Q: Which surface of the target does this antibody Fv cover? The target is a DUF1508 domain-containing protein from Bordetella hinzii, possibly a single domain of it: MPASTAVIPDRQESIMASWFELRRDGSGRYHFVLKDRHGETILTSNAYPSAAAAQAGIAAVQAHCTDGTCYLKEATGDGRCYFTLLQSDGKPIASSEVYGNEAARALAIQSLKDSGTTQDIRPAPAPAAARQTAVAMPAAAV

The starting binder is: VH: QVQLQESGPGLVAPSQSLSITCTVSGFSSKYPVDNWVRQPPGKGLEWLGMINFLGITRYNSALKSRLSISKDNSKSQVFLKMNSLHTDDTARYYCARRKKGYLAYWGQGTTVTVSS VL: DIVLTQSPASLSASVGETVTITCRASGNLDDDLAWYQQKQGKSPQLLVYYVDKLADGVPSRFSGSGSGTQYSLKINSLQPDDFGSYYCQHYDSPITFGGGTKLEIK

Backbone model:
């Protein structure tokens, strides 16, 4: 039971800082996820053919996430919204999950700006079934 | 360095379809996102739609039922099709390439007149 | 849907003057605002993106400002080559242009 137990002191907030998870799927492809200090997913990457490529993607997030010009705000085909983080040359790095409104997207962008420079990179937890609650972006998002 | 060139029919009758080709040359990004914009004579710019490097399209909601954007990466071409033309569709049609959201590169445009 | 309303619709000014063109949005643009210049008979050209960033080669006498729903393009010390039309654009979703401002040099 994570954050339900008590007010988290400043020292524990430092320990519970955001992190990347490097994951491998059942097809042998890799991706990463950025988590906020509460374990909520901020960003899910596209699939990469190797762990090294996924780690380069993490480095790209770390290098660009504080630059507002690197955020492309987009809509899905049904009018909901998301964002894509870009490199300086416009190459896409990763897309966010889908939000029901622009205010939720704006909070998520701010969370990525606040958290995306973290150097804490973790392997995915052992495959206990259930990372399904961190809903991946639709495959067509980028 | 990127160059875009539109090619279209010039004159088209009402109720017919419009097809325009945008040919892109010069140094090209691996992740192109190409847009169509039109401008009626003496009037402002109107965004029509876009297609990204994966072929995913978006359209101006007011025109969506009449628009189709496609591409041929092997020829570096992007296509605009618009059905059920009205005289109000008379305009100069531009293709433009996005950089980080904004339209950094524009073609010269091609004029399409919709008239009986 | 977002509507961009530019003011004024047209403007006459002399060489050497400073002018300001405004773009008012019906909703927050989150700084995804660009300005384009279109000279008579030519294609639009990017001037400003992300509210206040000058595109490459644009002289520093152009400047953008604003936030939220209110944005401006300022042109200091007008040159003869500056006349034409100016458009603001929200370049995120929804993508839309303002109605334009025609700048005429006296």
């Amino acid at each position: 039971m994570p954050a339900s137990t008590a007010v988290i002191p400043d020292r524990q907030e430092s320990i519970m800082a955001s992190w990347f998870e490097l994951r491998r799927d059942g097809s042998g492809r890799y991706h990463f996820v950025l988590k906020d200090r509460h374990g909520e997913t901020i960003l899910t990457s596209n699939a990469y053919p190797s762990a090294a490529a996924a780690q380069a993607g993490i480095a790209a997030v770390q290098a660009h996430c504080t630059d507002g010009t690197c955020y492309l705000k987009e809509a899905t085909g049904d009018g909901r919204c998301y964002f894509t983080l870009l490199q300086s040359d416009g190459k896409p790095i990763a897309s966010s999950e889908v939000y029901g409104n622009e205010a939720a997207r704006a909070l998520a962008i701010q969370s990525l700006k606040d958290s995306g420079t973290t150097q804490d990179i973790r392997p995915a937890p052992a495959p206990a079934a259930a990372r399904q609650t961190a809903v991946a972006m639709p495959a067509a998002a980028v | 360095q990127v160059q875009l060139q539109e090619s279209g029919p010039g004159l088209v009758a009402p109720s017919q379809s419009l097809s325009i080709t945008c040919t892109v040359s010069g140094f090209s990004s691996k992740y192109p996102v190409d847009n169509w914009v039109r401008q009626p004579p003496g009037k402002g710019l109107e965004w029509l739609g876009m297609i990204n490097f994966l072929g995913i399209t978006r359209y101006n909601s007011a025109l969506k039922s009449r628009l189709s954007i496609s591409k041929d990466n092997s020829k570096s071409q992007v296509f605009l099709k618009m059905n059920s033309l009205h005289t109000d569709d008379t305009a100069r049609y531009y293709c433009a390439r996005r950089k980080k959201g904004y339209l950094a590169y524009w073609g010269q445009g091609t004029t399409v007149t919709v008239s009986s | 849907d977002i509507v961009l309303t530019q003011s004024p619709a047209s403007l006459s000014a002399s060489v050497g003057e400073t002018v300001t063109i405004t773009c008012r949005a019906s909703g927050n643009l989150d700084d995804d605002l660009a300005w384009y210049q279109q000279k008579q008979g030519k294609s639009p050209q990017l001037l400003v993106y992300y509210v206040d960033k000058l595109a490459d080669g644009v002289p520093s006498r152009f400047s953008g400002s604003g936030s939220g729903t209110q944005y401006s393009l300022k042109i200091n010390s007008l040159q003869p080559d500056d006349f034409g039309s100016y458009y603001c654009q929200h370049y995120d979703s929804p993508i839309t242009f303002g109605g334009g401002t025609k700048l005429e040099i006296k």

A: It mainly covers the strand from C70 to A75, the loop at G68 and T69, and nearby L86, K91 and P92. All structures and effects here are predicted, with no input from binding measurements. Binder residues carry H: or L: for the heavy or light chain, target residues have no prefix, and each chain is numbered sequentially.

Q: What does the first trial, H:K30S/H:V33I/H:I56T, do? H:K30 and H:V33 have no stable contacts, and H:I56 grazes A140 and V142.

A: It ranks higher and becomes the template, the best design so far, on which further mutations are made. H:I33 packs on L72, while H:S30 and H:T56 make no lasting contact and H:F53 leaves V142. The larger isoleucine plausibly adds hydrophobic packing, though no mutation is tested alone.

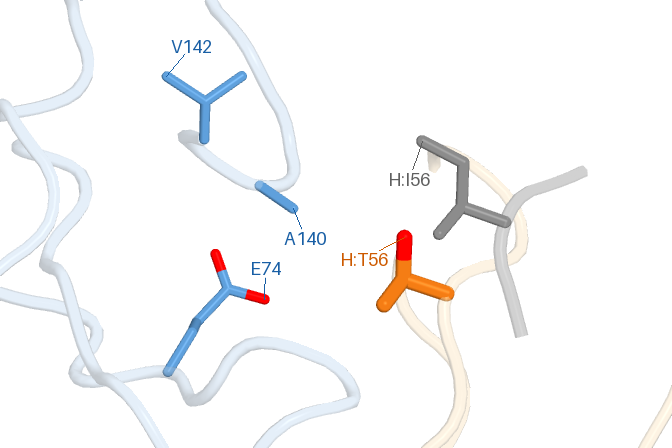
H:I56T is shown with E74, A140 and V142, with the old side chain gray, the new one orange and target residues blue. Here and below, any dashes link polar atoms that lie close in one sampled model; the text follows the consensus of the predictions, so the two can differ.

Q: In CDR-H1, H:Y31 rests against K91 and P92. What about H:Y31W?

A: It is predicted to be tolerated, ranking about the same, so the template stays. Tryptophan covers the same residues, and L:S93 gains a hydrogen bond to E102. The bigger ring seems to add little.

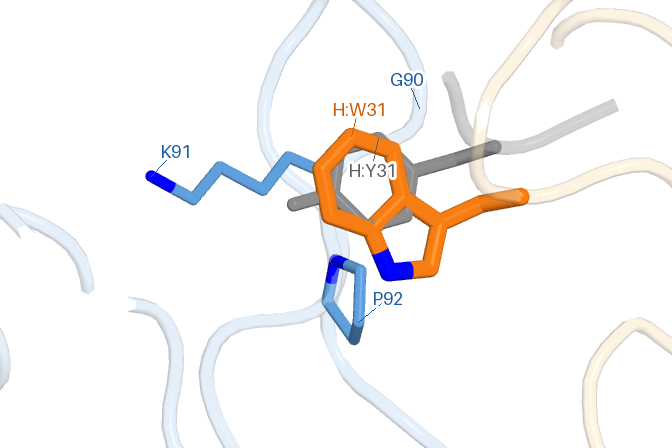
H:Y31W is shown with G90, K91 and P92.

Q: H:G101, in CDR-H3, only brushes T69. How does H:G101N fare?

A: Computed binding goes up, and the mutation is kept. Asparagine hydrogen-bonds to the Y71 backbone and lies against L72. H:K100 gains packing on L86, while H:R98 loses its packing on L72. A short amide probably suits the strand's available backbone groups, which glycine has no side chain to reach.

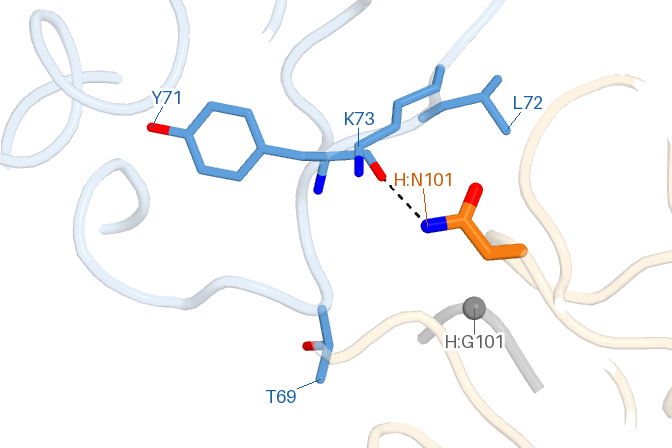
H:G101N is shown with T69, Y71, L72 and K73.

Q: What about H:R98N/L:D30Y? H:R98 now just skims L72, and L:D30 skims K73 and A106.

A: The calculation favors the pair, and both enter the template. H:N98 still hardly reaches L72, but L:Y30 settles on A106 in the target's helix, and L:Y91 gains packing on L72. An aromatic ring may cover alanine better than a carboxylate does, although either mutation could be responsible.

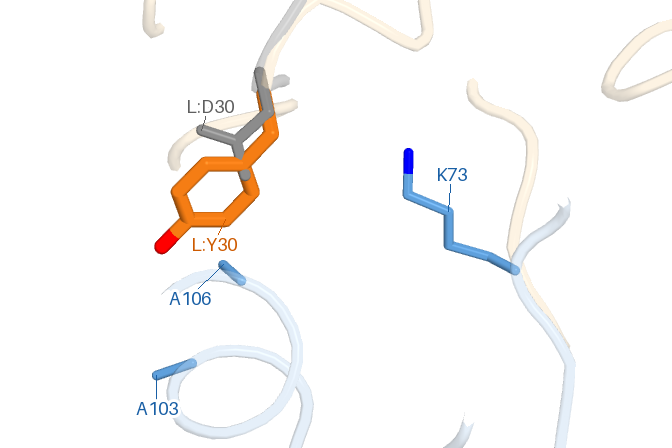
L:D30Y is shown with K73, A103 and A106.

Q: Next is H:L54Q/L:Y30N/L:D32Y. H:L54 grazes A136, L:Y30 sits on A106, and L:D32 packs and forms a salt bridge with K73.

A: The ranking is essentially unchanged, and the template stands. H:Q54 has no stable contact, L:N30 only brushes A106, and H:R58 loses its packing on A75. However, L:Y32 lies against K73 and hydrogen-bonds to the G68 backbone, while L:D92 takes over the salt bridge. Gains and losses may cancel.

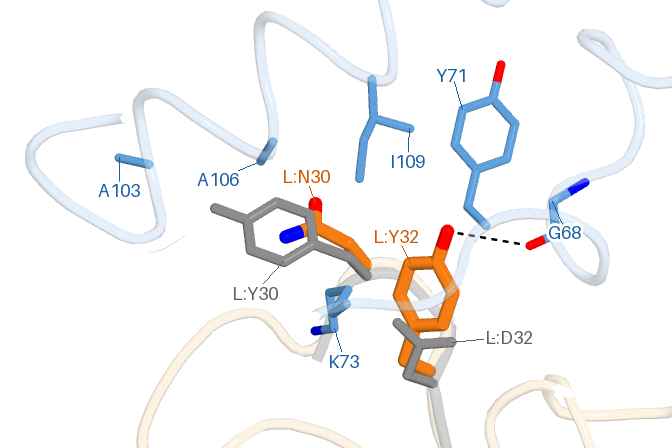
L:D32Y and L:Y30N are shown with G68, Y71, K73, A103, A106 and I109.

Q: And L:D32Q/L:Y91L, replacing the aspartate paired with K73 and the tyrosine lying on L72?

A: This ranks far lower and is discarded. The prediction gives no reliable pose, so new contacts cannot be read. Removing a charge and a ring together may weaken the hold on this strand.

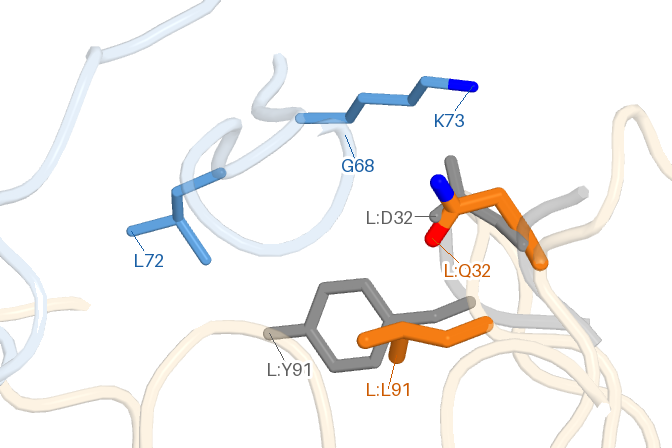
L:D32Q and L:Y91L are shown with G68, L72 and K73.

Q: What comes of H:Y31H/H:K100S/L:D32H? H:Y31 now packs on L72, E74 and P92 and hydrogen-bonds to E74. H:K100 hydrogen-bonds to T69 and lies along T69, L86 and S88, while L:D32 pairs with K73.

A: It is predicted to bind far worse, so the template stays. Again the binder cannot be placed with confidence. Several well-connected residues change at once, and none can be singled out.

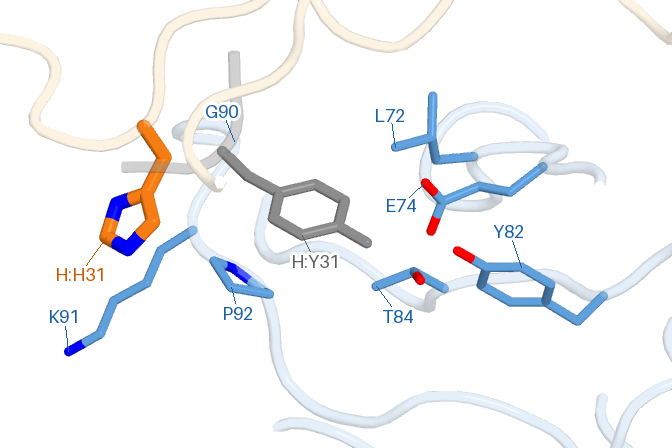
H:Y31H is shown with L72, E74, Y82, T84 and P92.

Q: In CDR-H2, H:N52 lightly touches E74 and Y82, and H:R58 rests on A75. What does H:N52H/H:R58H do?

A: Computed binding goes down, and the pair is dropped. Both histidines hydrogen-bond to E74, and H:Y31 gains packing on K91. These gains do not explain the decline, though losing arginine's reach to A75 may contribute.

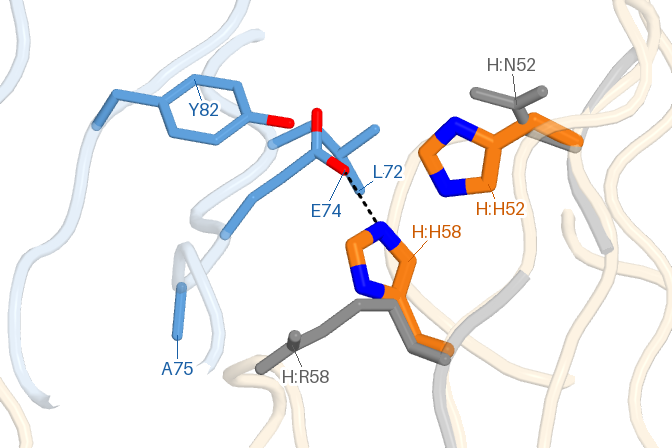
H:R58H and H:N52H are shown with L72, E74, A75 and Y82, with the old binder laid onto the new pose.

Q: How about H:R58K/L:D32K, changing the arginine on A75 and the aspartate that bridges to K73?

A: The calculation strongly disfavors it, and it is set aside. No dependable pose emerges. A lysine facing K73 would turn attraction into repulsion, but H:R58K may also be costly.

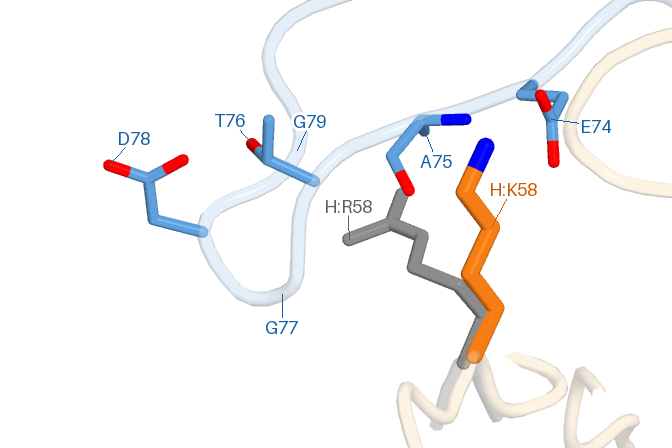
H:R58K is shown with E74, A75, T76, G77, D78 and G79, with the variant laid onto the earlier design's pose.

Q: Consider H:Y31R/H:K100D. The tyrosine contacts L72, E74 and P92, and the lysine T69, L86 and S88.

A: This is predicted to be very damaging and is not kept. The pose shifts. H:R31 packs on L72, forms a salt bridge with E74 and hydrogen-bonds to T84, while H:R58 and L:D92 engage E102. But H:D100 only skims T69, L72 and L86, and L:Y91 loses its packing on L72. The new charge pairs apparently cannot replace the lost fit.

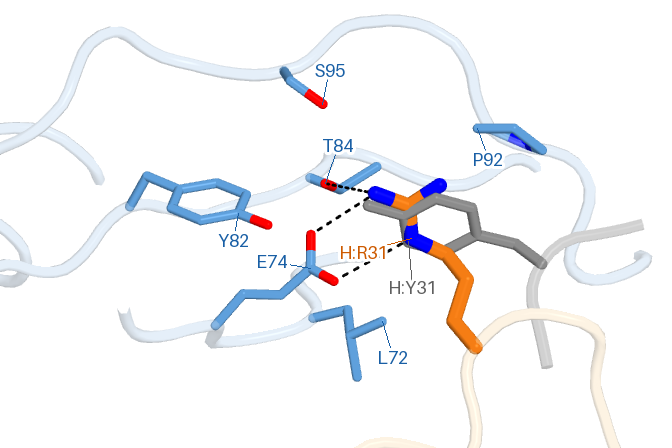
H:Y31R is shown with L72, E74, Y82, T84, P92 and S95.

Q: What of H:L54P/H:N101R/L:S93L? H:L54 grazes A136 and L:S93 grazes A75, while H:N101 packs on L72 and hydrogen-bonds to the backbone of Y71 and K73.

A: The variant ranks lower, leaving the template in place. H:P54 makes no lasting contact, and L:L93 lies against E74 and A75. H:R101 bonds to the backbone of G68 and Y71, giving up K73 and L72. Arginine may be too long for asparagine's niche, though the other mutations could also matter.

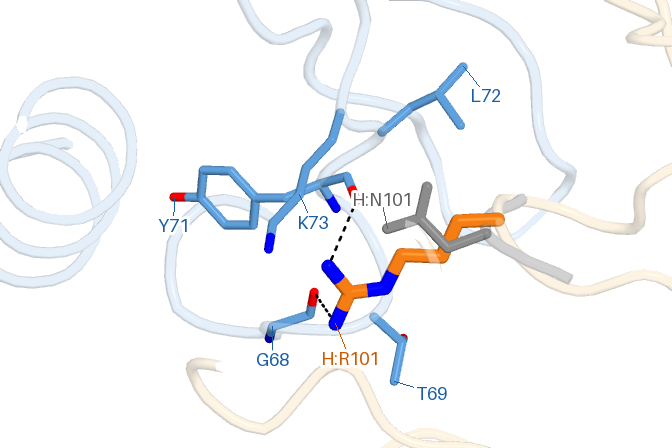
H:N101R is shown with G68, T69, Y71, L72 and K73.

Q: And H:K100I alone, at the lysine that hydrogen-bonds to T69 and lies along L86 and S88?

A: Computed binding goes down sharply, so lysine stays. Isoleucine packs on T69, C70 and L86, and L:Y30 gains A103, but the T69 hydrogen bond and the S88 contact disappear. The site probably needs a long chain with a donor at its tip, which serine and aspartate also lack.

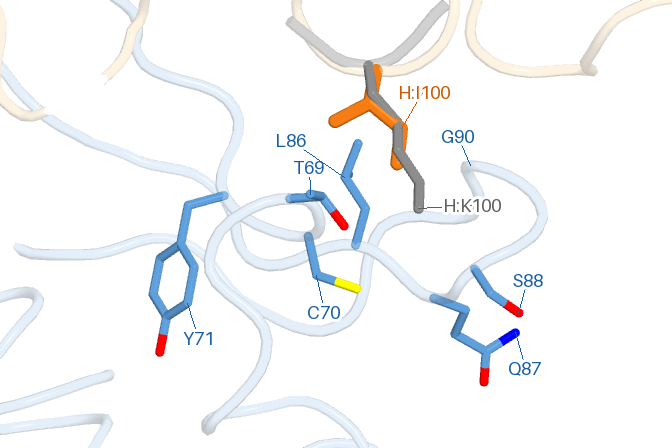
H:K100I is shown with T69, C70, L86 and S88.

Q: Neither H:Y102 in CDR-H3 nor L:I95 in CDR-L3 has a stable target contact. What does H:Y102W/L:I95T do?

A: It is predicted to be advantageous and becomes the template. H:W102 reaches T69, L:T95 stays out of contact, and L:Y91 loses its packing on L72. The broader ring may supply useful cover for T69, but an indirect effect of L:I95T is possible.

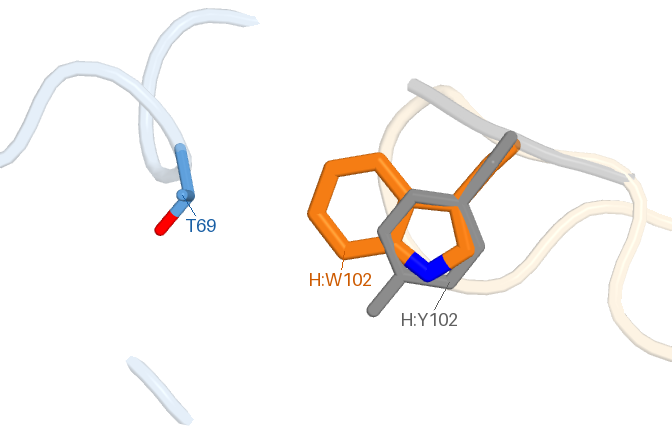
H:Y102W is shown with T69.

Q: What about H:T56S/H:R58K/L:D32E? H:T56 brushes A75 to G77, H:R58 brushes A75 to G79, and L:D32 bridges to K73.

A: Conservative as they look, these mutations rank far lower and are dropped. L:E32 keeps the packing and salt bridge with K73, while H:S56 and H:K58 have no stable contacts. Losing such light touches hardly explains so large a fall. Every variant replacing H:R58 ranks lower, but each carries other mutations too.

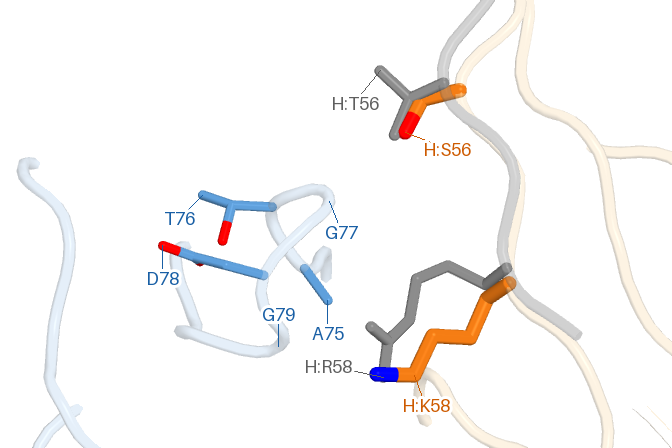
H:R58K and H:T56S are shown with A75, T76, G77, D78 and G79.

Q: Which design is best overall?

A: The template carrying H:K30S/H:V33I/H:I56T/H:R98N/H:G101N/H:Y102W and L:D30Y/L:I95T. It ranks far higher than the start and has a confidently predicted interface. Its sequence is: VH: QVQLQESGPGLVAPSQSLSITCTVSGFSSSYPIDNWVRQPPGKGLEWLGMINFLGTTRYNSALKSRLSISKDNSKSQVFLKMNSLHTDDTARYYCARNKKNWLAYWGQGTTVTVSS VL: DIVLTQSPASLSASVGETVTITCRASGNLYDDLAWYQQKQGKSPQLLVYYVDKLADGVPSRFSGSGSGTQYSLKINSLQPDDFGSYYCQHYDSPTTFGGGTKLEIK

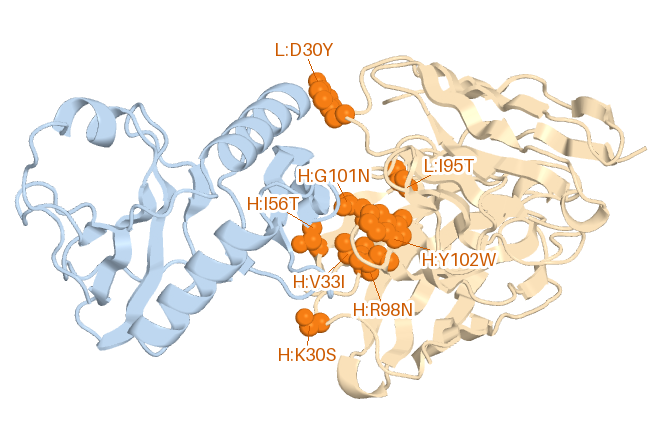
The whole final complex is shown with the target pale blue, the binder pale orange and side chains that differ from the start as orange spheres.

Q: What does this target want from a binder?

A: The predictions favor close coverage of G68 to E74. The clearest evidence, from single mutations, supports a long hydrogen-bond donor at H:100 for T69 and a short amide at H:101 for the strand backbone. L72 takes packing from H:I33, H:N101 and H:Y31, where tryptophan is also tolerated in an earlier template. T69 is surrounded by H:W102, L:Y49, L:Y50 and L:K53, and L:Y30 covers the helix at E102 and A106. K73 suits a nearby carboxylate, normally L:D32, though L:D92 can stand in. In the best design, L:D92 pairs with R105 despite lying near the like-charged E102.

The predictions argue against shorter side chains at H:100 and, less certainly because the mutations come in groups, against a positive charge at L:32, arginine at H:101 and replacing H:R58. They do not favor extra polar contacts with E74 at the expense of existing packing.